# Designing a minibinder against a putative quinol monooxygenase

The starting design was a helical, 75-residue minibinder set against a putative quinol monooxygenase from Actinomycetes. All structures and effects on binding described here were computed, not measured.

Target sequence: MFALVVRFDLHDLAAATEFDRIVSALVTKIAANERGTLVYATHPVEGDPLARIFYEVYESRTALDVHEAQPWTREFLDNRDKYVRDVRVEFLSDGPAKGLPA

Starting binder: GFDEAFKEVLKEDVRAFRQFMSKKERKALKEILEKAKSGEDLKKAFKELVKKMPGLRGLYLLVEREAEEIYKAEQ

The predicted pose of the binder on its target:
Amino acid sequence: MFALVVRFDLHDLAAATEFDRIVSALVTKIAANERGTLVYATHPVEGDPLARIFYEVYESRTALDVHEAQPWTREFLDNRDKYVRDVRVEFLSDGPAKGLPA
Amino acid sequence: GFDEAFKEVLKEDVRAFRQFMSKKERKALKEILEKAKSGEDLKKAFKELVKKMPGLRGLYLLVEREAEEIYKAEQ
Repeated sequence: MFALVVRFDLHDLAAATEFDRIVSALVTKIAANERGTLVYATHPVEGDPLARIFYEVYESRTALDVHEAQPWTREFLDNRDKYVRDVRVEFLSDGPAKGLPA
Repeated sequence: GFDEAFKEVLKEDVRAFRQFMSKKERKALKEILEKAKSGEDLKKAFKELVKKMPGLRGLYLLVEREAEEIYKAEQ
């Protein structure tokens, strides 16, 4: 599996509203079309209205490359940059888990 | 060797992992790729960039691991 956590810090509340709107559209497309995207979970951070954390699990590095190549992913990336102040990613190694495929 | 693998991995990952970088971070990475005179200089420049832009730490570690895997496979 290829797993990661990414934190977005958004410019302001208006940017956060628009970011959430385009993320909702993206997640809908992922859920309908991306068999190799095992987890795509997006979360506001309690106590920090300008922060979002995404937890993403792909069945392989190839599945991540497939997700990156999709038209809905590319549209998201083209639209989100103006709302995002900062991005921090942590790539994850395997560990004990419940709720992920074996 | 390793320095060449590091450069090639970074080139690919800058394209492939746009979603895990800000526009500013991606631009900064492209600049060090263009300016570095060797793979060793590139690795040093990227390490210094991470000090300025801590959000790139995850990518730096991934590039280093991927480059090491390629280098070992070629030995």

The binder met the target mainly through the loop after its first helix. There, Phe20 lay against the target's Leu4, Val6, Leu64, Val89 and Phe91, with Phe17 nearby. The backbones of loop residues Arg18, Gln19 and Met21 hydrogen-bonded to the target's Arg80. From the binder's fourth helix, Leu62 reached the target's strands. The binder's Asp13 and Glu66 formed salt bridges with the target's Arg61, and its Arg57 formed one with Glu90.

## Step 1. Phe17→Leu

The binder's Phe17 rested on the target's Phe2, Arg61 and Leu64. In the model, Phe17→Leu made the design a tighter binder than the start, and it was kept.

Leucine retained Arg61 and Leu64 but lost Phe2, while the binder's Arg18 gained a backbone hydrogen bond to the target's Glu68. A smaller hydrophobic side chain may have let the loop settle more comfortably.

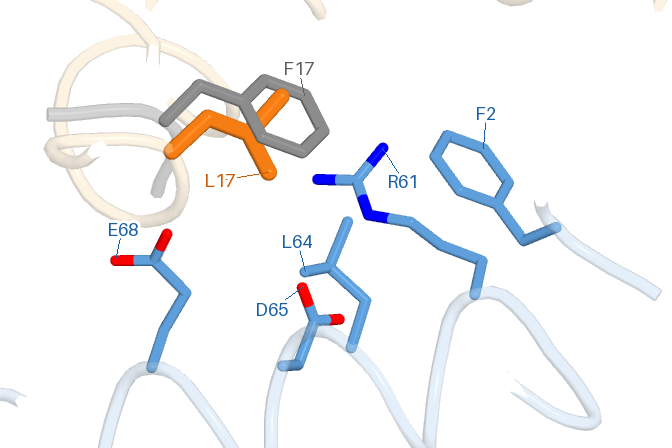
Phe17→Leu, with the old side chain gray, the new one orange and the target's Phe2, Arg61, Leu64, Asp65 and Glu68 blue. Dashes in these pictures mark polar contacts in a single prediction; the text goes by what most predictions agree on, which may be fewer bonds.

## Step 2. Leu62→Phe

Leu62, in the binder's fourth helix, touched the target's Phe2 and Phe91. With Leu62→Phe in place, the binder roughly matched the best design so far in predicted binding, and Leu62 stayed.

The ring met the same two partners. Elsewhere, the binder lost Leu17's contact with the target's Arg61 and the new bond to Glu68, although its Glu12 no longer sat near the target's like-charged Asp65. This aromatic patch apparently accepted either hydrophobic residue.

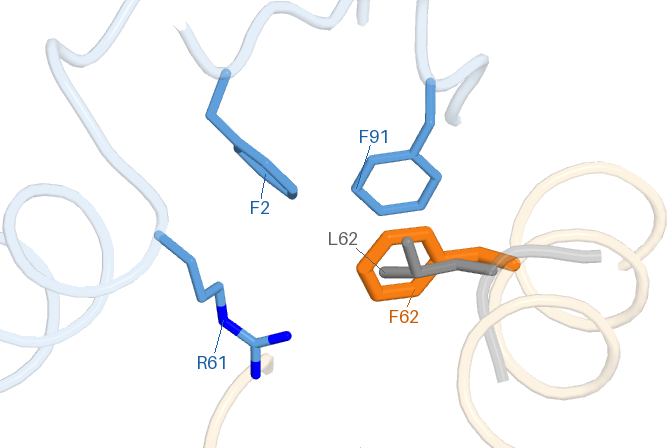
Leu62→Phe beside the target's Phe2, Arg61 and Phe91.

## Step 3. Gly55→Ser

Gly55, also in the fourth helix, only grazed the target's Val87, Arg88 and Val89. Gly55→Ser was predicted to give a poorer binder than the best design so far and was dropped.

Serine pressed against Arg88, and the binder's Arg18 lost its backbone hydrogen bond to the target's Arg80. In this setting, the added side chain may have nudged the loop out of position without gaining a hydrogen bond of its own.

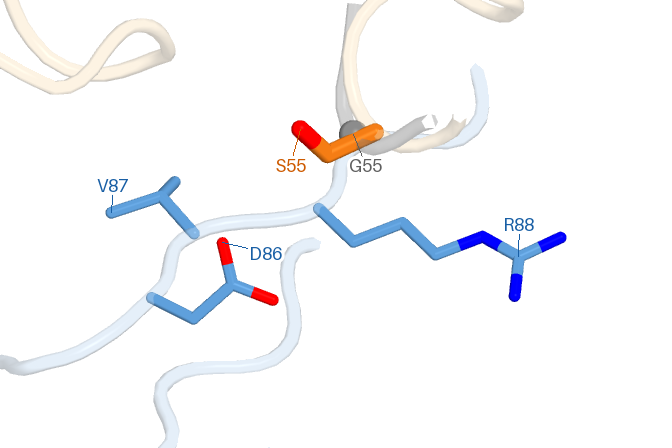
Gly55→Ser beside the target's Asp86, Val87 and Arg88.

## Step 4. Glu25→Pro

Glu25, in the binder's second helix, sat close to the target's Asp86, another negative charge. With Glu25→Pro, the modelled complex seemed about as tightly bound as before, and the mutation was not kept.

Proline made no stable contact with the target. Removing the repulsion may have been too little on its own, or proline may have carried an offsetting cost in the helix.

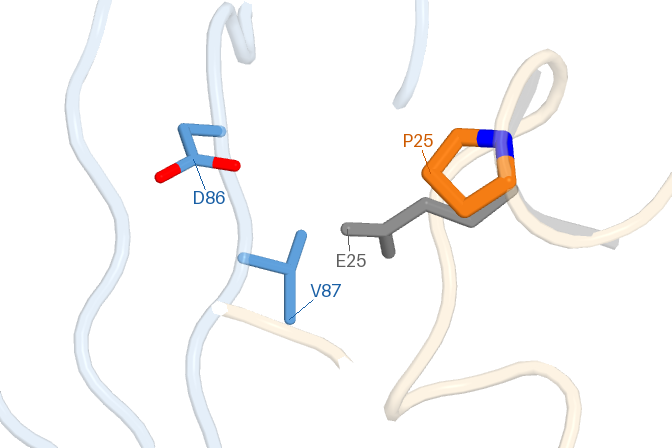
Glu25→Pro near the target's Asp86 and Val87.

## Step 5. Asp13→Asn, Phe20→Gln and Glu66→Leu

The binder's Asp13 and Glu66 both paired with the target's Arg61, and Phe20 occupied the hydrophobic patch around Leu4, Val6 and Val89. Our calculations indicated that Asp13→Asn, Phe20→Gln and Glu66→Leu together strongly disfavored complex formation, so all were discarded.

The model could no longer place the binder reliably. Removing both charged partners of Arg61 and putting a polar amide on a nonpolar surface were plausible causes, but their shares could not be separated.

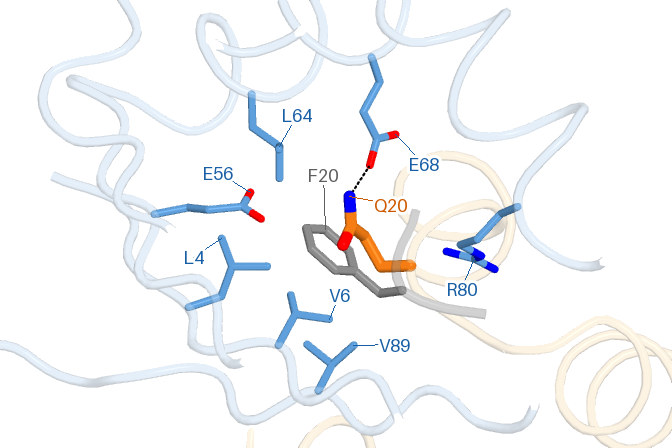
Phe20→Gln with the target's Leu4, Val6, Glu56, Leu64, Glu68, Arg80 and Val89.

## Step 6. Leu59→Phe

Leu59, in the binder's fourth helix, brushed the target's Val89 and Phe91. Leu59→Phe was expected to make the binder looser than the best design so far and was set aside.

Phenylalanine touched those residues just as lightly. The binder's Leu17 gained contact with the target's Glu68, and its Glu12 moved clear of Asp65. These contacts did not explain the decline.

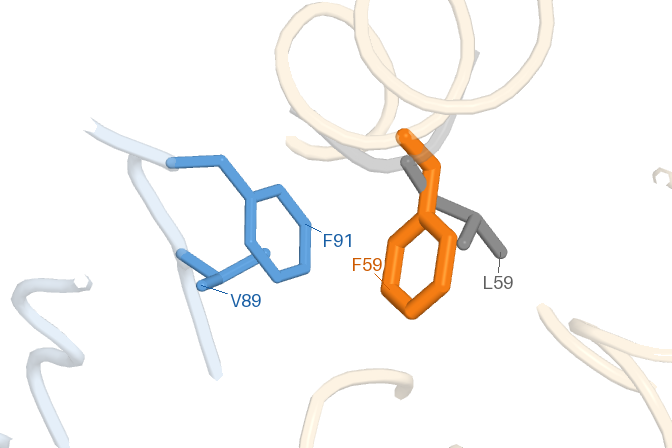
Leu59→Phe near the target's Val89 and Phe91.

## Step 7. Glu25→Gln

The binder's Glu25 still faced the target's negatively charged Asp86. With Glu25→Gln in place, the binder far outperformed the best design so far in predicted binding and replaced it.

Glutamine hydrogen-bonded to Asp86 and to the backbone of the target's Val87. The binder's Arg18 gained a salt bridge with the target's Asp81 and gave up its backbone bond to Glu68, while the binder's Glu12 no longer lay near Asp65. Proline had also removed the charge without benefit, so the gain probably owed much to the amide, which can donate hydrogen bonds where glutamate cannot.

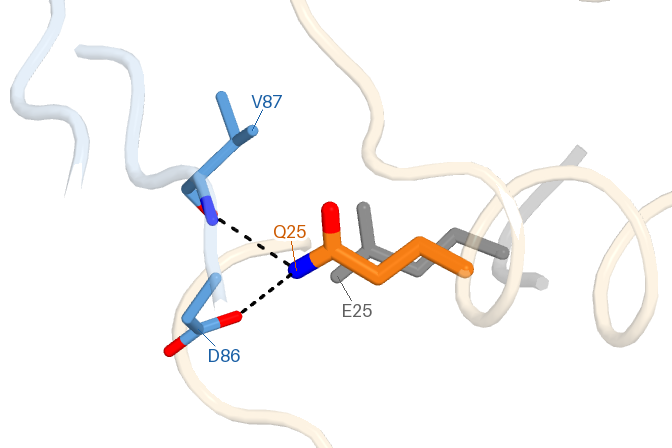
Glu25→Gln beside the target's Asp86 and Val87.

## Step 8. Arg18→Pro

Arg18, in the binder's loop, lay against the target's Leu77, formed salt bridges with Asp78 and Asp81, and bonded to Arg80 through its backbone. Arg18→Pro was computed to be about on par with the best design so far and was not adopted.

Proline kept the Leu77 and Arg80 contacts but lost both salt bridges. The binder's Arg26 took over from Lys23 at the target's Asp81, forming a salt bridge but also approaching the positive Arg80, and Gln19 settled against the target's Glu68. These new contacts may have covered the loss.

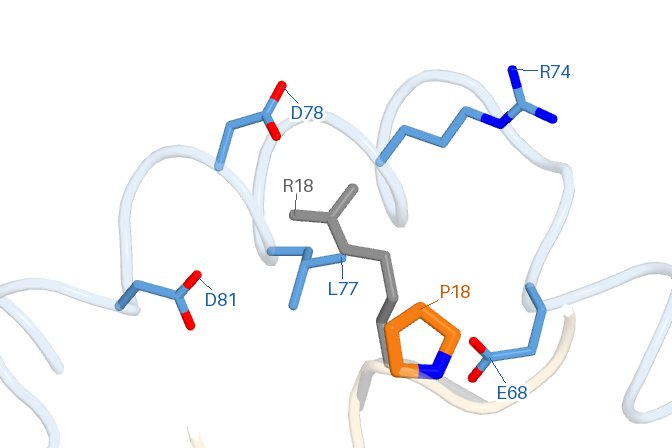
Arg18→Pro with the target's Glu68, Arg74, Leu77, Asp78 and Asp81.

## Step 9. Asp3→Glu, Gly55→Ser and Leu62→Phe

The binder's Asp3, in the first helix, had no lasting target contact. Gly55 skimmed the target's Val87 to Val89, and Leu62 touched Phe2 and Phe91. With Asp3→Glu, Gly55→Ser and Leu62→Phe, the predicted complex seemed more tightly bound, and all three were carried forward.

Glu3 made no steady contact, Phe62 kept leucine's partners, and Leu17 lost touch with the target's Arg61. Ser55 again met Arg88, but now also hydrogen-bonded to the target's Asp86. Serine alone had been unfavorable while Glu25 was present, so Gln25 may have helped make this bond possible. No single mutation could be credited.

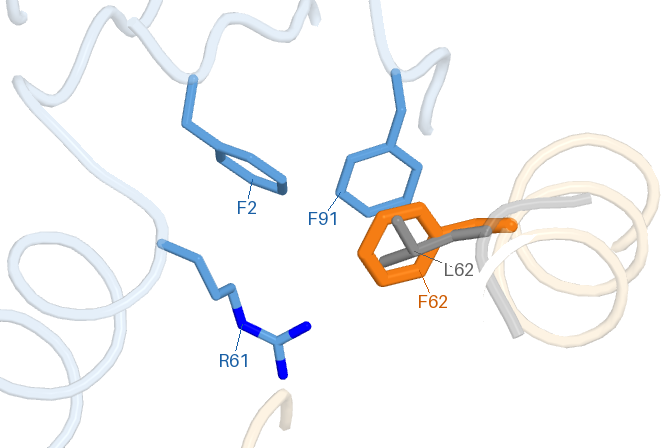
Leu62→Phe with the target's Phe2, Arg61 and Phe91.

## Step 10. Met21→Trp

The binder's Met21 held the target's Arg80 through a backbone hydrogen bond. Our calculations indicated that Met21→Trp strongly disfavored complex formation relative to the best design so far, and methionine stayed.

The backbone bond survived, so the contacts offered no explanation. The bulky, rigid indole may have been hard to fit where the loop runs into the second helix.

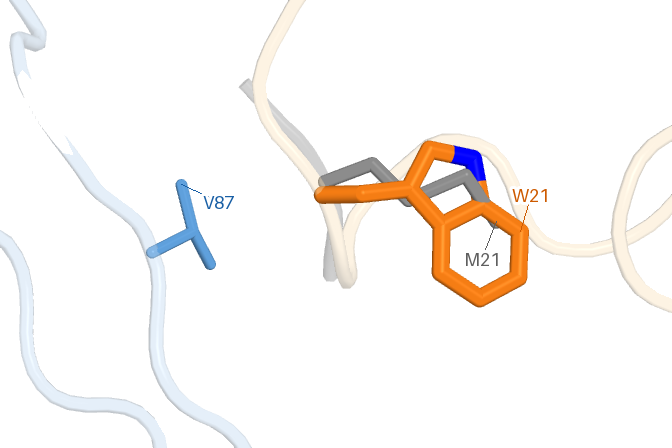
Met21→Trp near the target's Val87.

## Step 11. Glu12→Arg

Glu12, in the binder's first helix, had no consistent target partner by this stage. Glu12→Arg was predicted to leave binding neither tighter nor looser and was not kept.

Arginine came near the target's like-charged Arg61 and formed no salt bridge. Any repulsion was presumably mild at the edge of the interface.

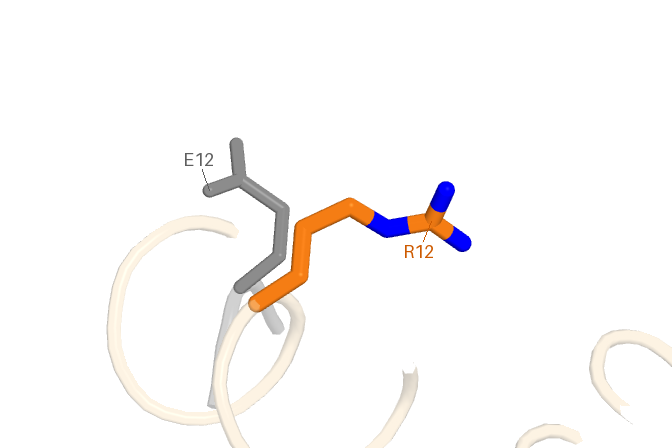
Glu12→Arg, with no target residue close enough to be drawn.

## Step 12. Met21→Leu

The binder's Met21 again had its backbone bond to the target's Arg80 as its only steady contact. With Met21→Leu in place, the modelled binder about equalled the best design so far, which remained unchanged.

The bond persisted, though the binder's Phe20 lost contact with the target's Phe91. Leucine is close to methionine in size, which may be why it was tolerated where tryptophan was not.

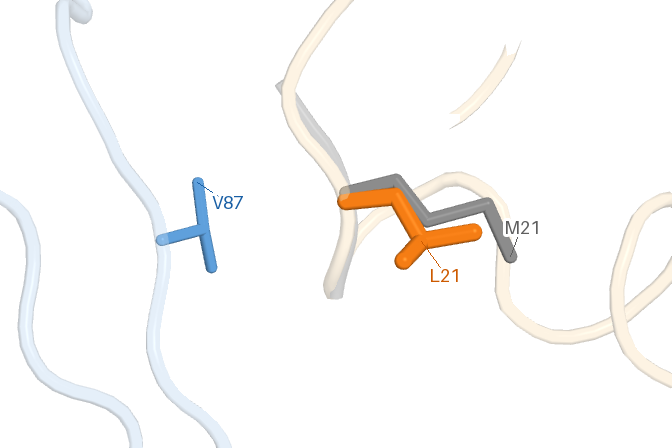
Met21→Leu near the target's Val87.

## Step 13. Arg18→Pro, Met21→Leu and Glu34→Lys

The binder's Arg18 engaged the target's Leu77, Asp78, Arg80 and Asp81, and Met21 bonded to Arg80. Glu34, in the second helix, had no steady partner. Arg18→Pro, Met21→Leu and Glu34→Lys together gave a poorer predicted binder than the best design so far and were dropped.

Pro18 only skimmed the target's Glu68, Leu77 and Arg80, without arginine's salt bridges or hydrogen bonds. Leu21 kept its backbone bond, and Lys34 found no partner. A weakened grip by the loop was a likely cause, though no mutation was isolated.

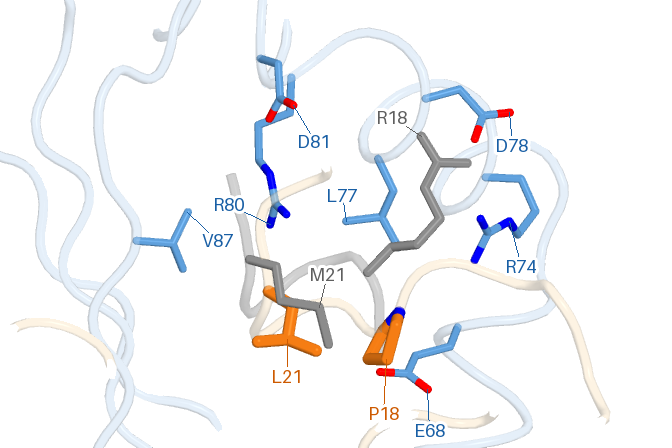
Arg18→Pro and Met21→Leu with the target's Glu68, Arg74, Leu77, Asp78, Arg80, Asp81 and Val87.

## Step 14. Arg15→Lys

Arg15, in the binder's first helix, made no regular contact with the target. With Arg15→Lys, the computed complex seemed about as tightly bound as before, and arginine stayed.

Lysine made none either. Keeping the same charge at an unengaged position probably changed little.

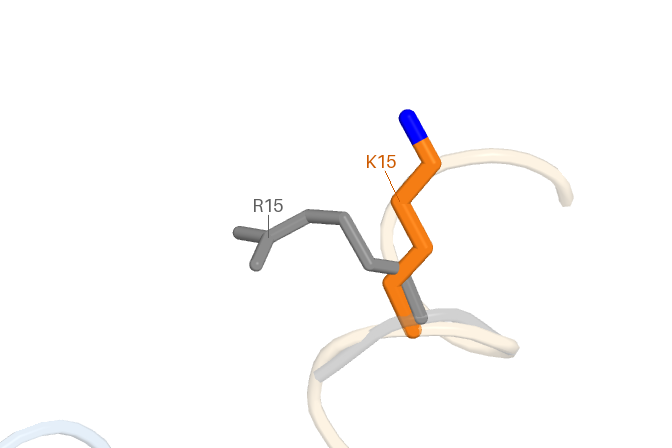
Arg15→Lys, with no target residue close enough to be drawn.

## Step 15. Glu12→Arg, Arg18→Pro and Met21→Leu

The binder's Glu12 was unpaired, Arg18 held the target's helix from Leu77 to Asp81, and Met21 bonded to Arg80. Our calculations indicated that combining Glu12→Arg, Arg18→Pro and Met21→Leu disfavored complex formation, and the set was not kept.

Arg12 approached the target's Arg61, Pro18 retained only Leu77, and Leu21 kept its bond. The binder's Phe20 lost the target's Phe91. Each mutation had been neutral alone, although Pro18 had been tested on an earlier design. As in step 13, Pro18 accompanied Leu21 and lost its Arg80 bond, suggesting that the loop tolerated the pair poorly, or that proline no longer suited this design.

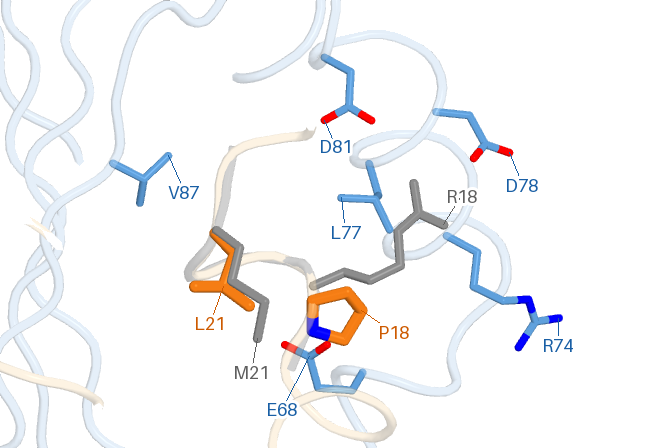
Arg18→Pro and Met21→Leu with the target's Glu68, Arg74, Leu77, Asp78, Asp81 and Val87.

## Step 16. Ile32→Leu

Ile32, in the binder's second helix, had no stable target contact. Ile32→Leu was expected to make the binder neither tighter nor looser than the best design so far and was left out.

Leucine likewise stayed clear of the target, and the similar side chain presumably preserved the fold.

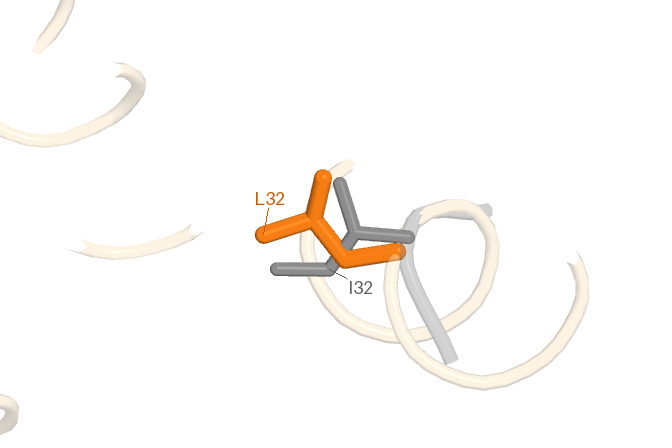
Ile32→Leu, with no target residue close enough to be drawn.

## The final design and what the target wants

The best design overall came from step 9 and carried Asp3→Glu, Phe17→Leu, Glu25→Gln, Gly55→Ser and Leu62→Phe. It was predicted to bind far better than the start, with a confidently modelled interface.

Final binder: GFEEAFKEVLKEDVRALRQFMSKKQRKALKEILEKAKSGEDLKKAFKELVKKMPSLRGLYLFVEREAEEIYKAEQ

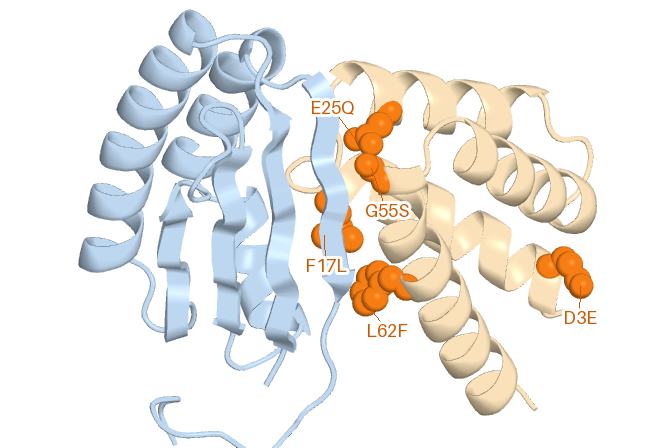
The final complex, with the target pale blue, the binder pale orange and side chains that differ from the start as orange spheres.

The predictions favored a loop that combined hydrophobic and polar contacts. The binder's Phe20 covered the target's Leu4, Val6, Leu64, Val89 and Phe91, while the backbones of residues 18, 19 and 21 held Arg80. Arg18 paired with the target's Asp78 and Asp81, and Gln19 hydrogen-bonded to His67 and Glu68. Leucine was preferred to phenylalanine at binder position 17, and position 21 suited a medium-sized hydrophobic residue.

The clearest preference was for a neutral hydrogen-bond donor, glutamine, at binder position 25, facing the target's Asp86 and Val87. Ser55 also reached Asp86, but was favored only in a combination that included Gln25. Leucine or phenylalanine at position 62 served the target's Phe2 and Phe91, and the acidic Asp13 and Glu66 complemented its Arg61.

The predictions argued against an acid at position 25, tryptophan at 21, phenylalanine at 59, and combining Pro18 with Leu21. They also disfavored replacing Phe20 and both acidic partners of Arg61 at once.